A helix-borne methionine, with leucines beside it, marks the site that this nanobody covers on an anti-sigma factor antagonist from Cyanophyceae. Polar helix residues and neighbouring loops complete the surface. Nothing here is measured in a laboratory: the structures are computed, and each effect is judged from a score given to the modelled interface.

Target sequence: MPPIATNSIVKVVRPSDSLNGNKINSFLKEVSEAISTETKAVLINLQDVIFMDSSGLGAIVSAFKTVCSVGVRFAICSINDQVKMLFELTGMDQVFDIFADQDEFVSKVLLS

Starting nanobody: QVQLQESGGGLVQPGGSLRLSCAASGSISSIDTVGWYRQAPGKQREPVAISFGSGITFYAEPVKGRFTISRDNAQNKVYLQMNSLKPEDTAVYYCWLYDSTTRSSSWGQGTQVTVSS

Predicted complex (target, then binder):
Amino acid sequence: MPPIATNSIVKVVRPSDSLNGNKINSFLKEVSEAISTETKAVLINLQDVIFMDSSGLGAIVSAFKTVCSVGVRFAICSINDQVKMLFELTGMDQVFDIFADQDEFVSKVLLS
Amino acid sequence: QVQLQESGGGLVQPGGSLRLSCAASGSISSIDTVGWYRQAPGKQREPVAISFGSGITFYAEPVKGRFTISRDNAQNKVYLQMNSLKPEDTAVYYCWLYDSTTRSSSWGQGTQVTVSS
Repeated sequence: MPPIATNSIVKVVRPSDSLNGNKINSFLKEVSEAISTETKAVLINLQDVIFMDSSGLGAIVSAFKTVCSVGVRFAICSINDQVKMLFELTGMDQVFDIFADQDEFVSKVLLS
Repeated sequence: QVQLQESGGGLVQPGGSLRLSCAASGSISSIDTVGWYRQAPGKQREPVAISFGSGITFYAEPVKGRFTISRDNAQNKVYLQMNSLKPEDTAVYYCWLYDSTTRSSSWGQGTQVTVSS
């Protein structure tokens, strides 16, 4: 049976060019609102994130905990070199499921 | 593109110290993120340390408490102070920076660190 579109089973959250200050609260609210009884995965698309510091990393970890606490799959895609280094250095690359882009997530997670 | 050149590598006994320097060809005062990677023989390149413009730093677990990254924006240099060196620290060490305005990384050519008796 083919997977259902991202709006009913998979929810995509795509934060803007930086993830700090007031944007953290807005991002975490969006993540929380993405979870419904039918949600199977939340995908954080970091395509628009230019760089990430410690506050942005904290926001991603908070989102991870929220999503996983209710048994929903958490994944990340489209990280740049700077975010990749930060994740590798902090060990978060061993914790997060990271995909090259949204198409890879769909093909490997939804259509496998 | 900013060019990076490392120096300060060499042979040192276990327990010794080395200070790596990285000279940048241009200003680094506006660069958000600088860091160091290393690559041991037969292994993939791995991050060692990162410094943000804010002064916040992160270190890979095997080097925490032994290595210190710093930067000197006036001289356009990045440093890695390596203390209590172990044979496992033997690697080529690469200076790295990320320029958020060009959304690109710059890499040095590497300097060899060998920890051996």

Numbering runs sequentially along each chain and follows no antibody scheme. Every substitution is in the binder, and each mutant is built on and compared with the running best, initially the starting nanobody.

The first mutant combines F58I and Y59F in CDR2 with R103L in CDR3. Binder Phe58 lies against target Ser54, Leu86, Leu89 and Thr90, Tyr59 grazes target Leu89, and Arg103 rests on target Ile50. The combination is predicted to weaken binding greatly. No reliable complex emerges, so there are no new contacts to read and no single substitution to blame.

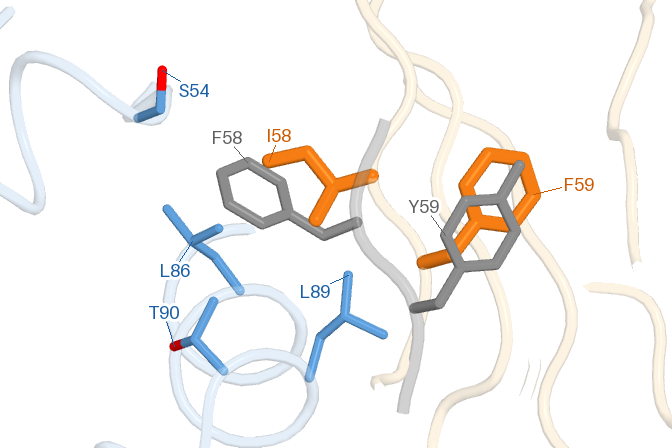
F58I and Y59F near target Ser54, Leu86, Leu89 and Thr90, with old side chains in gray, new ones in orange and target residues in blue. Dashes in these pictures mark polar contacts in a single prediction; some don't hold up in repeat predictions, and the text doesn't count them.

Y98W enlarges a CDR3 aromatic that lies along target Asn80, Asp81 and Gln82 and hydrogen-bonds to Asn80. The result is a large predicted gain, and this mutant becomes the running best. Tryptophan keeps the packing but hydrogen-bonds to the backbone of target Ile50 instead. Its broader ring and indole NH probably suit the space between helix and loop, where a backbone partner offers a fairly fixed anchor.

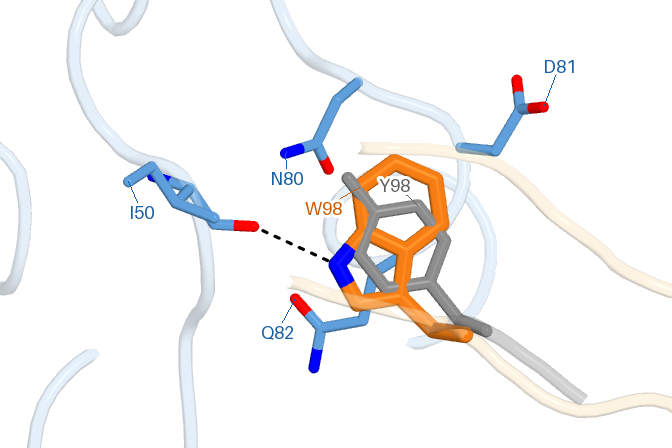
Y98W with target Ile50, Asn80, Asp81 and Gln82.

I50P replaces the binder's own Ile50, in CDR2, which sits on target Met85 and Leu89. This mutant is inferior by the score and is set aside. Proline reaches the same residues, but binder Phe52 loses contact with target Leu86. Proline's constrained backbone may disturb the strand that positions that ring.

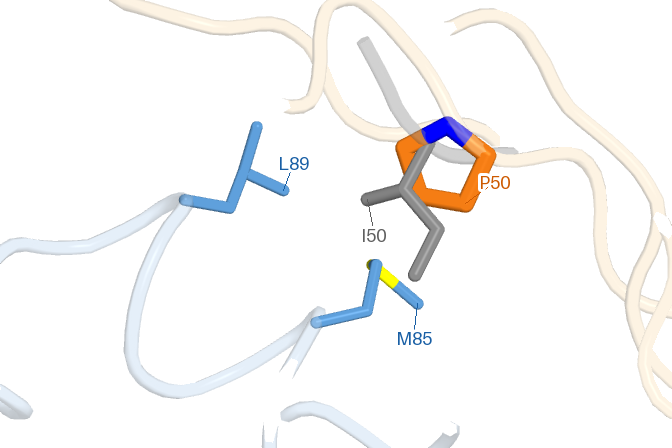
I50P with target Met85 and Leu89.

F52Y, W98L and S105D are made together. Binder Phe52 meets target Phe51, Asp53 and Leu86, Trp98 bridges the target's Ile50 backbone and residues 80 to 82, and Ser105 in CDR3 hydrogen-bonds to target Asp81. A large predicted loss follows, with no dependable pose. Leucine cannot make the indole's hydrogen bond, and aspartate would face another acid, though either explanation is conjecture.

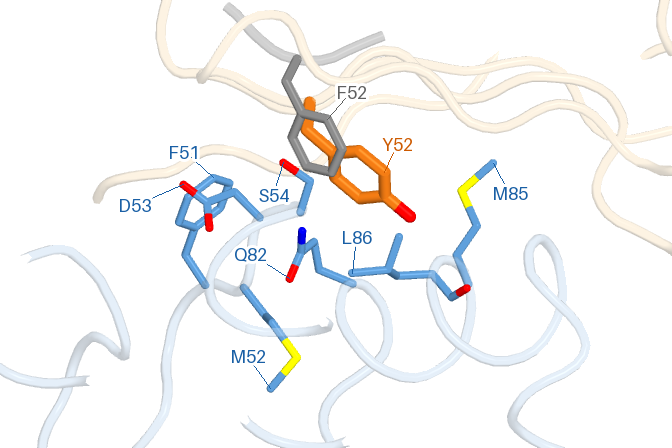
F52Y, laid onto the earlier design's pose, with target Phe51, Asp53, Gln82 and Leu86.

S100Q lengthens a CDR3 residue that only brushes target Ile50 and Phe51. It is predicted to be harmless but brings no advantage, and is not kept. Glutamine does settle against both residues, so added contact at this loop need not improve the design.

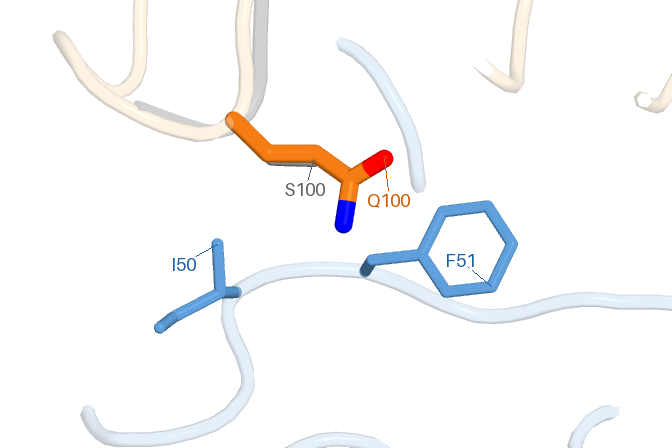
S100Q with target Ile50 and Phe51.

Another mutant joins S100Q to F58L and S105G, altering the ring on target Ser54, Leu86, Leu89 and Thr90 and the serine bonded to target Asp81. Predicted binding is essentially unchanged, and the running best stays. Binder Leu58 makes only glancing contact, Gly105 has no steady partner, and Gln100 again lies on the target loop. Target Leu86 loses binder Phe52 but gains binder Ile50, while binder Trp96 reaches target Asp81. With this repacking, neither the Phe58 ring nor the Ser105 hydrogen bond appears essential.

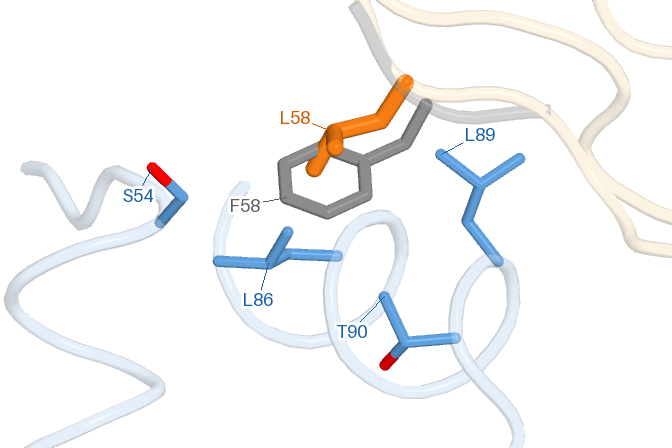
F58L with target Ser54, Leu86, Leu89 and Thr90.

F52M, Y59A and S105D change the binder's ring on target Phe51, Asp53 and Leu86, its light contact with target Leu89, and its hydrogen bond to target Asp81. Together they are predicted to be very harmful. Binder Met52 retains only Asp53, Ala59 still skims Leu89, and Asp105 sits close to Asp81. Since glycine is tolerated at 105 in another combination, charge repulsion is a likelier cause than the missing bond, and poorer packing at 52 may contribute.

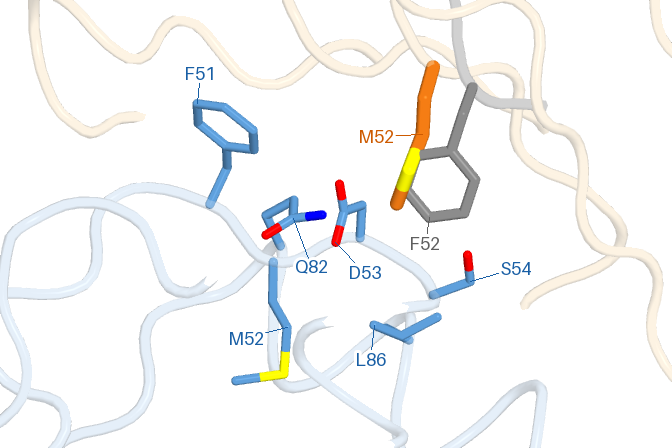
F52M with target Phe51, Asp53, Gln82 and Leu86.

T33S and F58V shrink two side chains. Thr33, in CDR1, both packs against and hydrogen-bonds to target Gln82, while Phe58 spans target Ser54, Leu86, Leu89 and Thr90. The pair is predicted to strengthen binding, and both are carried forward. Ser33 keeps the hydrogen bond, and Val58 rests on Leu89. Smaller residues may let the surfaces seat more comfortably, but the reduced contacts do not themselves explain the gain, and the credit cannot be divided.

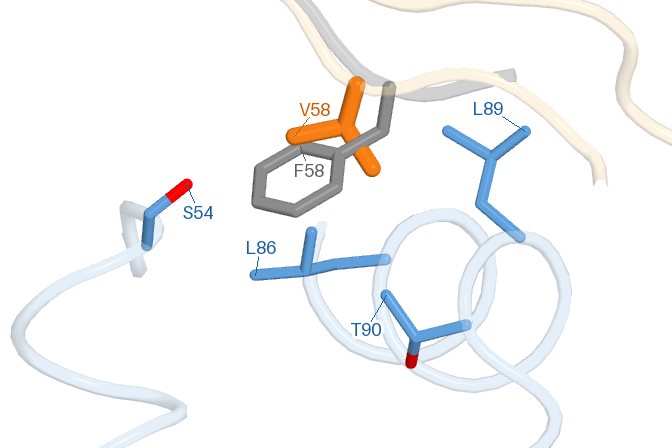
F58V with target Ser54, Leu86, Leu89 and Thr90.

S33N, F52L and S105V come next. Binder Ser33 bonds to target Gln82, Phe52 covers target Phe51, Asp53 and Leu86, and Ser105 is now only just in touch with target Asp81. The mutant is far inferior by the score. The model finds no convincing arrangement of the two chains, leaving the cause unresolved.

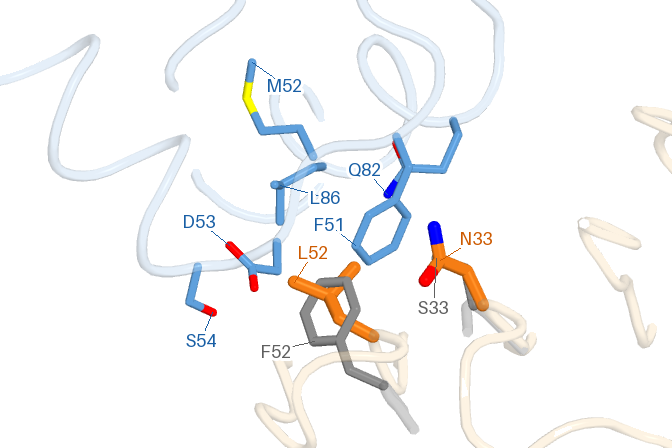
F52L and S33N, laid onto the earlier design's pose, with target Phe51, Asp53, Gln82 and Leu86.

I50T, F52Y and V58T each add a hydroxyl to CDR2, where binder Ile50 contacts target Met85 and Leu89, Phe52 contacts target Phe51, Asp53 and Leu86, and Val58 contacts target Leu89. The predicted loss is large. Both threonines keep their predecessors' partners, but Tyr52 lacks the Leu86 contact and binder Ser33 no longer bonds to target Gln82. Burying polar groups against methionine and leucine probably costs hydration without supplying replacement bonds.

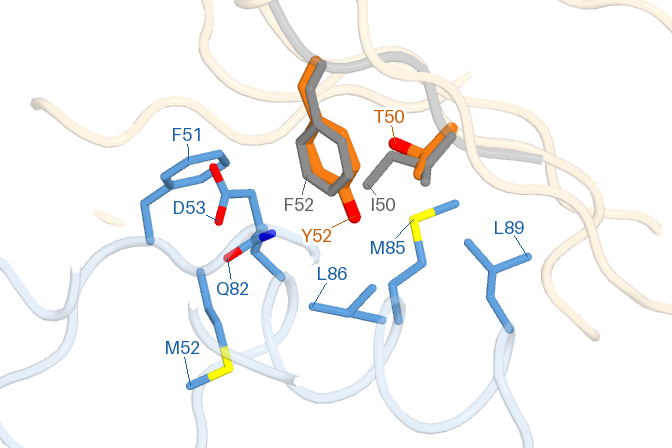
F52Y and I50T with target Phe51, Asp53, Met85, Leu86 and Leu89.

S100Q is tried alone on the present running best, whose Ser100 still grazes target Ile50 and Phe51. The score hardly moves, and the serine stays. Glutamine lies against both residues while binder Phe52 gives up target Phe51, so one contact may simply offset another.

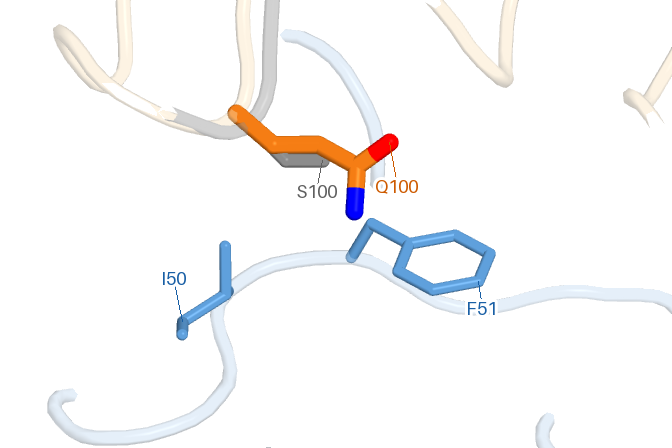
S100Q beside the target's Ile50 and Phe51.

W98Y and S100G alter the tryptophan that bonds to the target's Ile50 backbone and packs along residues 80 to 82, and the serine near target Ile50 and Phe51. This pair is predicted to weaken binding sharply. Tyr98 keeps the packing but returns its hydrogen bond to target Asn80, and Gly100 scarcely reaches target Ile50. The reversal agrees with the earlier isolated Y98W result, although glycine could also loosen CDR3.

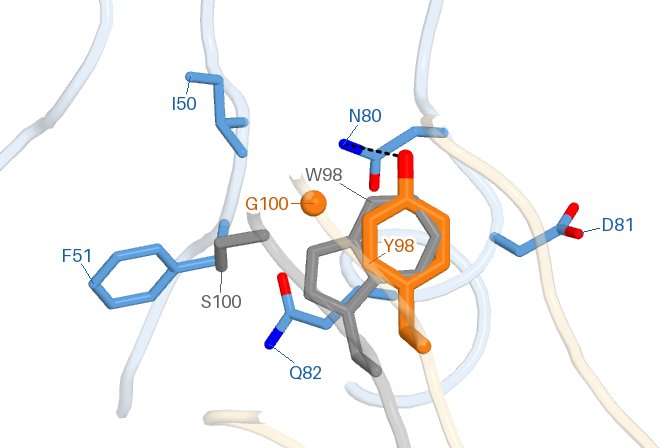
W98Y and S100G with target Ile50, Phe51, Asn80, Asp81 and Gln82.

I56S, S100Q and T102S affect the margins. Ile56 in CDR2 brushes target Ser54, Ser100 brushes target Ile50 and Phe51, and Thr102 in CDR3 has no lasting partner. The mutant is superior by the score and becomes the running best. Gln100 packs against target Ile50 and Phe51, while neither new serine holds a contact. Binder Phe52 leaves target Phe51, and binder Arg103 largely withdraws from target Ile50. S100Q alone is neutral, so the serines presumably contribute, perhaps through loop shape, but the contacts do not show how.

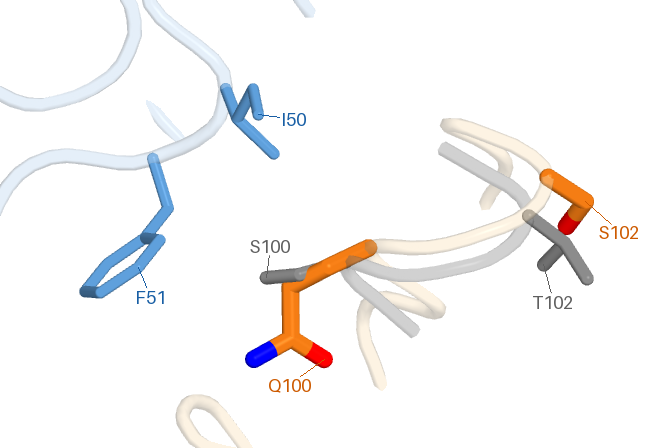
S100Q and T102S with target Ile50 and Phe51.

In the mutant carrying V58D, W98Y and Q100R, the replaced residues are the valine now on target Leu86 and Leu89, the tryptophan bonded to the target's Ile50 backbone, and the glutamine on target Ile50 and Phe51. The set is predicted to be strongly harmful. The nanobody adopts a different pose, with Asp58 bonded to target Ser18, Tyr98 against target Ile50 and Asn80, and Arg100 in a salt bridge with target Asp48. These polar links apparently cannot make up for the original fit, which a charge facing the leucines may disrupt.

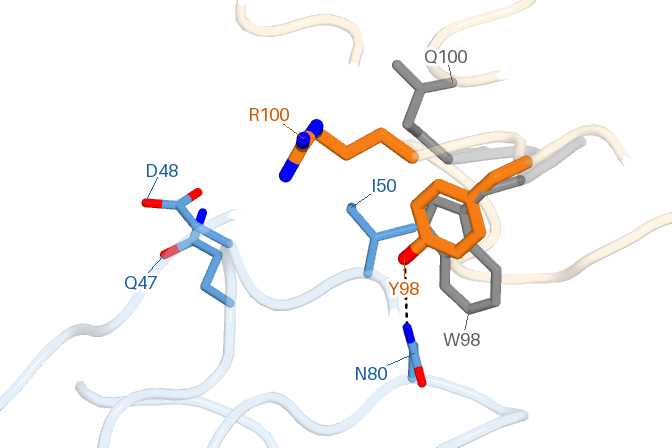
W98Y and Q100R, with the old binder laid onto the new pose, near target Gln47, Asp48, Ile50 and Asn80.

S33R and R103I replace the serine bonded to target Gln82 and an arginine that lightly touches target Gln47 and Ile50. Binding is predicted to weaken considerably, and no credible complex is obtained. Arginine may be too long for the space at 33, but its effect is not separated from that of R103I.

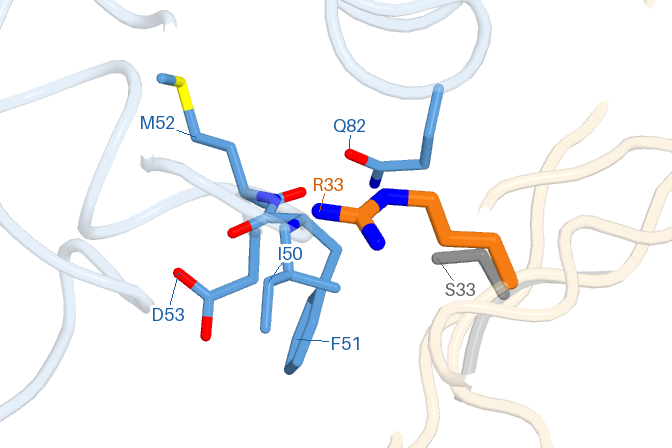
S33R, laid onto the earlier design's pose, with target Ile50, Phe51, Asp53 and Gln82.

G35P and V58G modify a CDR1 glycine at the edge of target Met85 and the valine on target Leu86 and Leu89. They give a large predicted loss, and the pose shifts. Pro35 has no stable contact and Gly58 hardly reaches Leu89. Binder Asp32 moves from target Phe51 to Asp53 and Ser54, hydrogen-bonding to the latter, while the binder's Ser33 and Phe52 lose target Gln82 and Asp53, respectively. Backbone strain and lost nonpolar cover are both plausible causes.

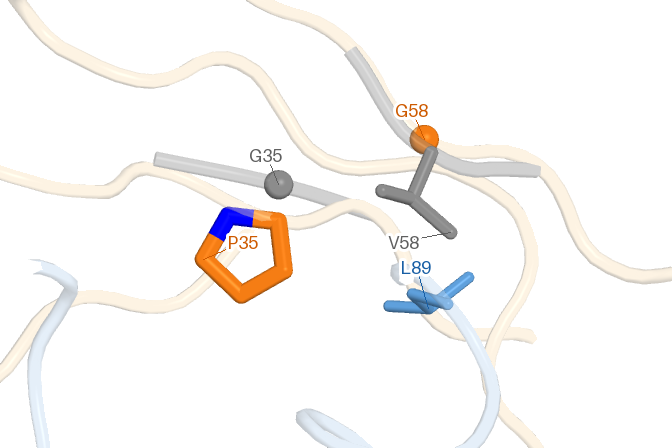
V58G and G35P, with the old binder laid onto the new pose, near target Leu89.

I50F and V58S enlarge the binder residue on target Met85 and Leu89 and make its neighbour on Leu86 and Leu89 small and polar. By the score, this mutant is much inferior. Binder Phe50 keeps both partners, but Ser58 only skims Leu89. Target Met85 gains binder Phe52 and loses framework Pro47, Phe52 leaves target Asp53, and binder Arg103 returns to target Ile50. The bulkier ring may displace its neighbours while serine leaves the leucines poorly covered.

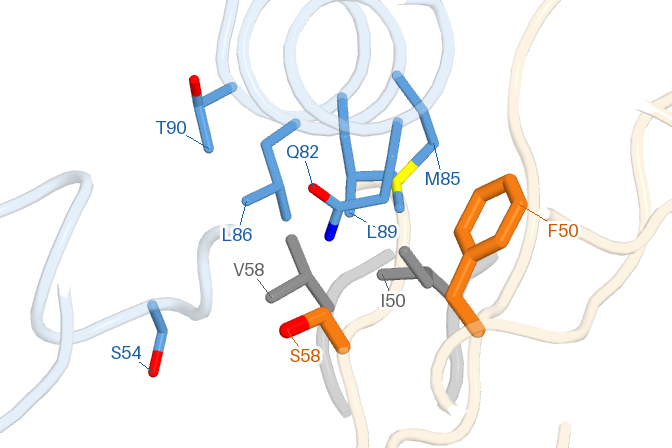
I50F and V58S with target Met85, Leu86, Leu89 and Thr90.

S33H, I50L and F52L change the binder's contacts with target Gln82, with Met85 and Leu89, and with Asp53 and Leu86, respectively. The prediction is again a large loss. His33 presses against target Phe51 and Gln82 without the hydrogen bond, Leu50 keeps its partners, and Leu52 meets target Phe51, Asp53 and Gln82 but not Leu86. Binder Asp32 loses target Phe51, and Trp98 loses its backbone bond, suggesting that the disturbance spreads to CDR3.

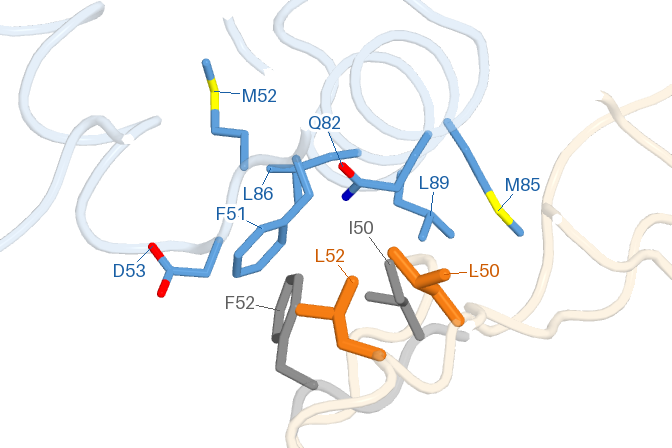
F52L and I50L with target Phe51, Asp53, Gln82, Met85, Leu86 and Leu89.

S33N and F52L are paired, replacing the serine bonded to target Gln82 and the ring on target Asp53 and Leu86. They are predicted to be very harmful and are not kept. Asn33 preserves the hydrogen bond and packs against target Gln82 and Phe51, which binder Asp32 vacates. Leu52 holds only Asp53, and binder Arg103 regains target Ile50. Keeping the Gln82 bond is evidently insufficient, and crowding at 33 or lost cover of Leu86 could explain the result.

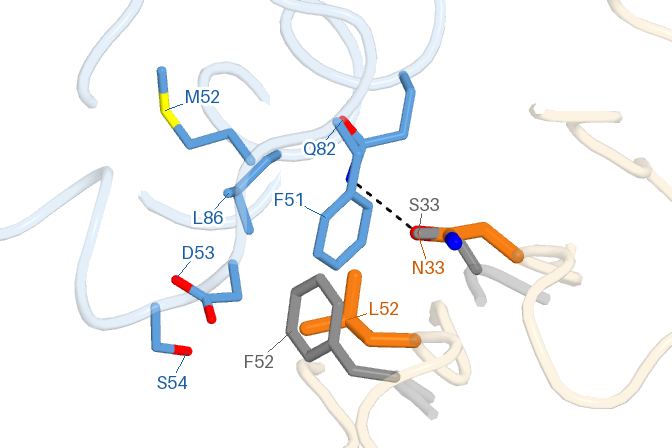
F52L and S33N with target Phe51, Asp53, Gln82 and Leu86.

The overall best design carries T33S, I56S, F58V, Y98W, S100Q and T102S. It is far superior to the start by the score, and its interface is modelled with confidence.

Final nanobody: QVQLQESGGGLVQPGGSLRLSCAASGSISSIDSVGWYRQAPGKQREPVAISFGSGSTVYAEPVKGRFTISRDNAQNKVYLQMNSLKPEDTAVYYCWLWDQTSRSSSWGQGTQVTVSS

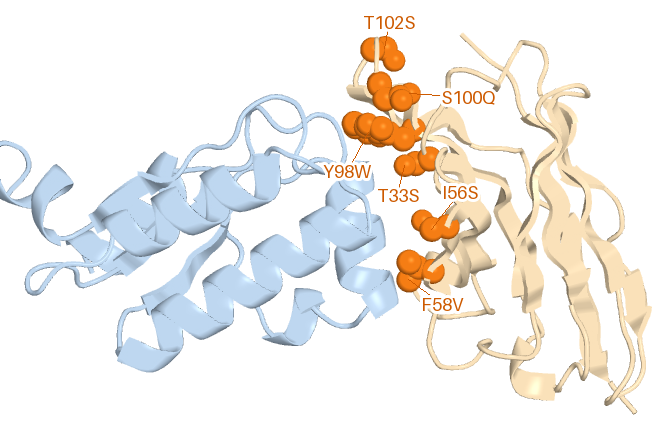
The whole final complex, with the target in pale blue, the binder in pale orange and side chains that differ from the start as orange spheres.

The predictions favor a well-fitted nonpolar cover for target Met85, Leu86 and Leu89. Binder Tyr37, Pro47, Ile50 and Trp96 surround the methionine, although only Ile50 is varied here, while Phe52 and Val58 help cover the leucines. Isoleucine is preferred at 50 and phenylalanine at 52, with the caveat that every replacement at 52 comes with other substitutions. Valine serves at 58, but nonpolar character alone is no guarantee, since the mutant with isoleucine there fares badly.

Beside this patch, the best-supported preference is tryptophan at 98, lying along target Asn80, Asp81 and Gln82 and hydrogen-bonding to the target's Ile50 backbone. A small hydroxyl residue at 33 suits target Gln82. Serine at 105 can bond to target Asp81 but seems dispensable, and glutamine at 100 is favored only together with the serines at 56 and 102.

The predictions argue against proline at 50 and, less directly because the substitutions are combined, against larger residues at 33, polar residues or glycine facing the leucines, and an acid next to target Asp81.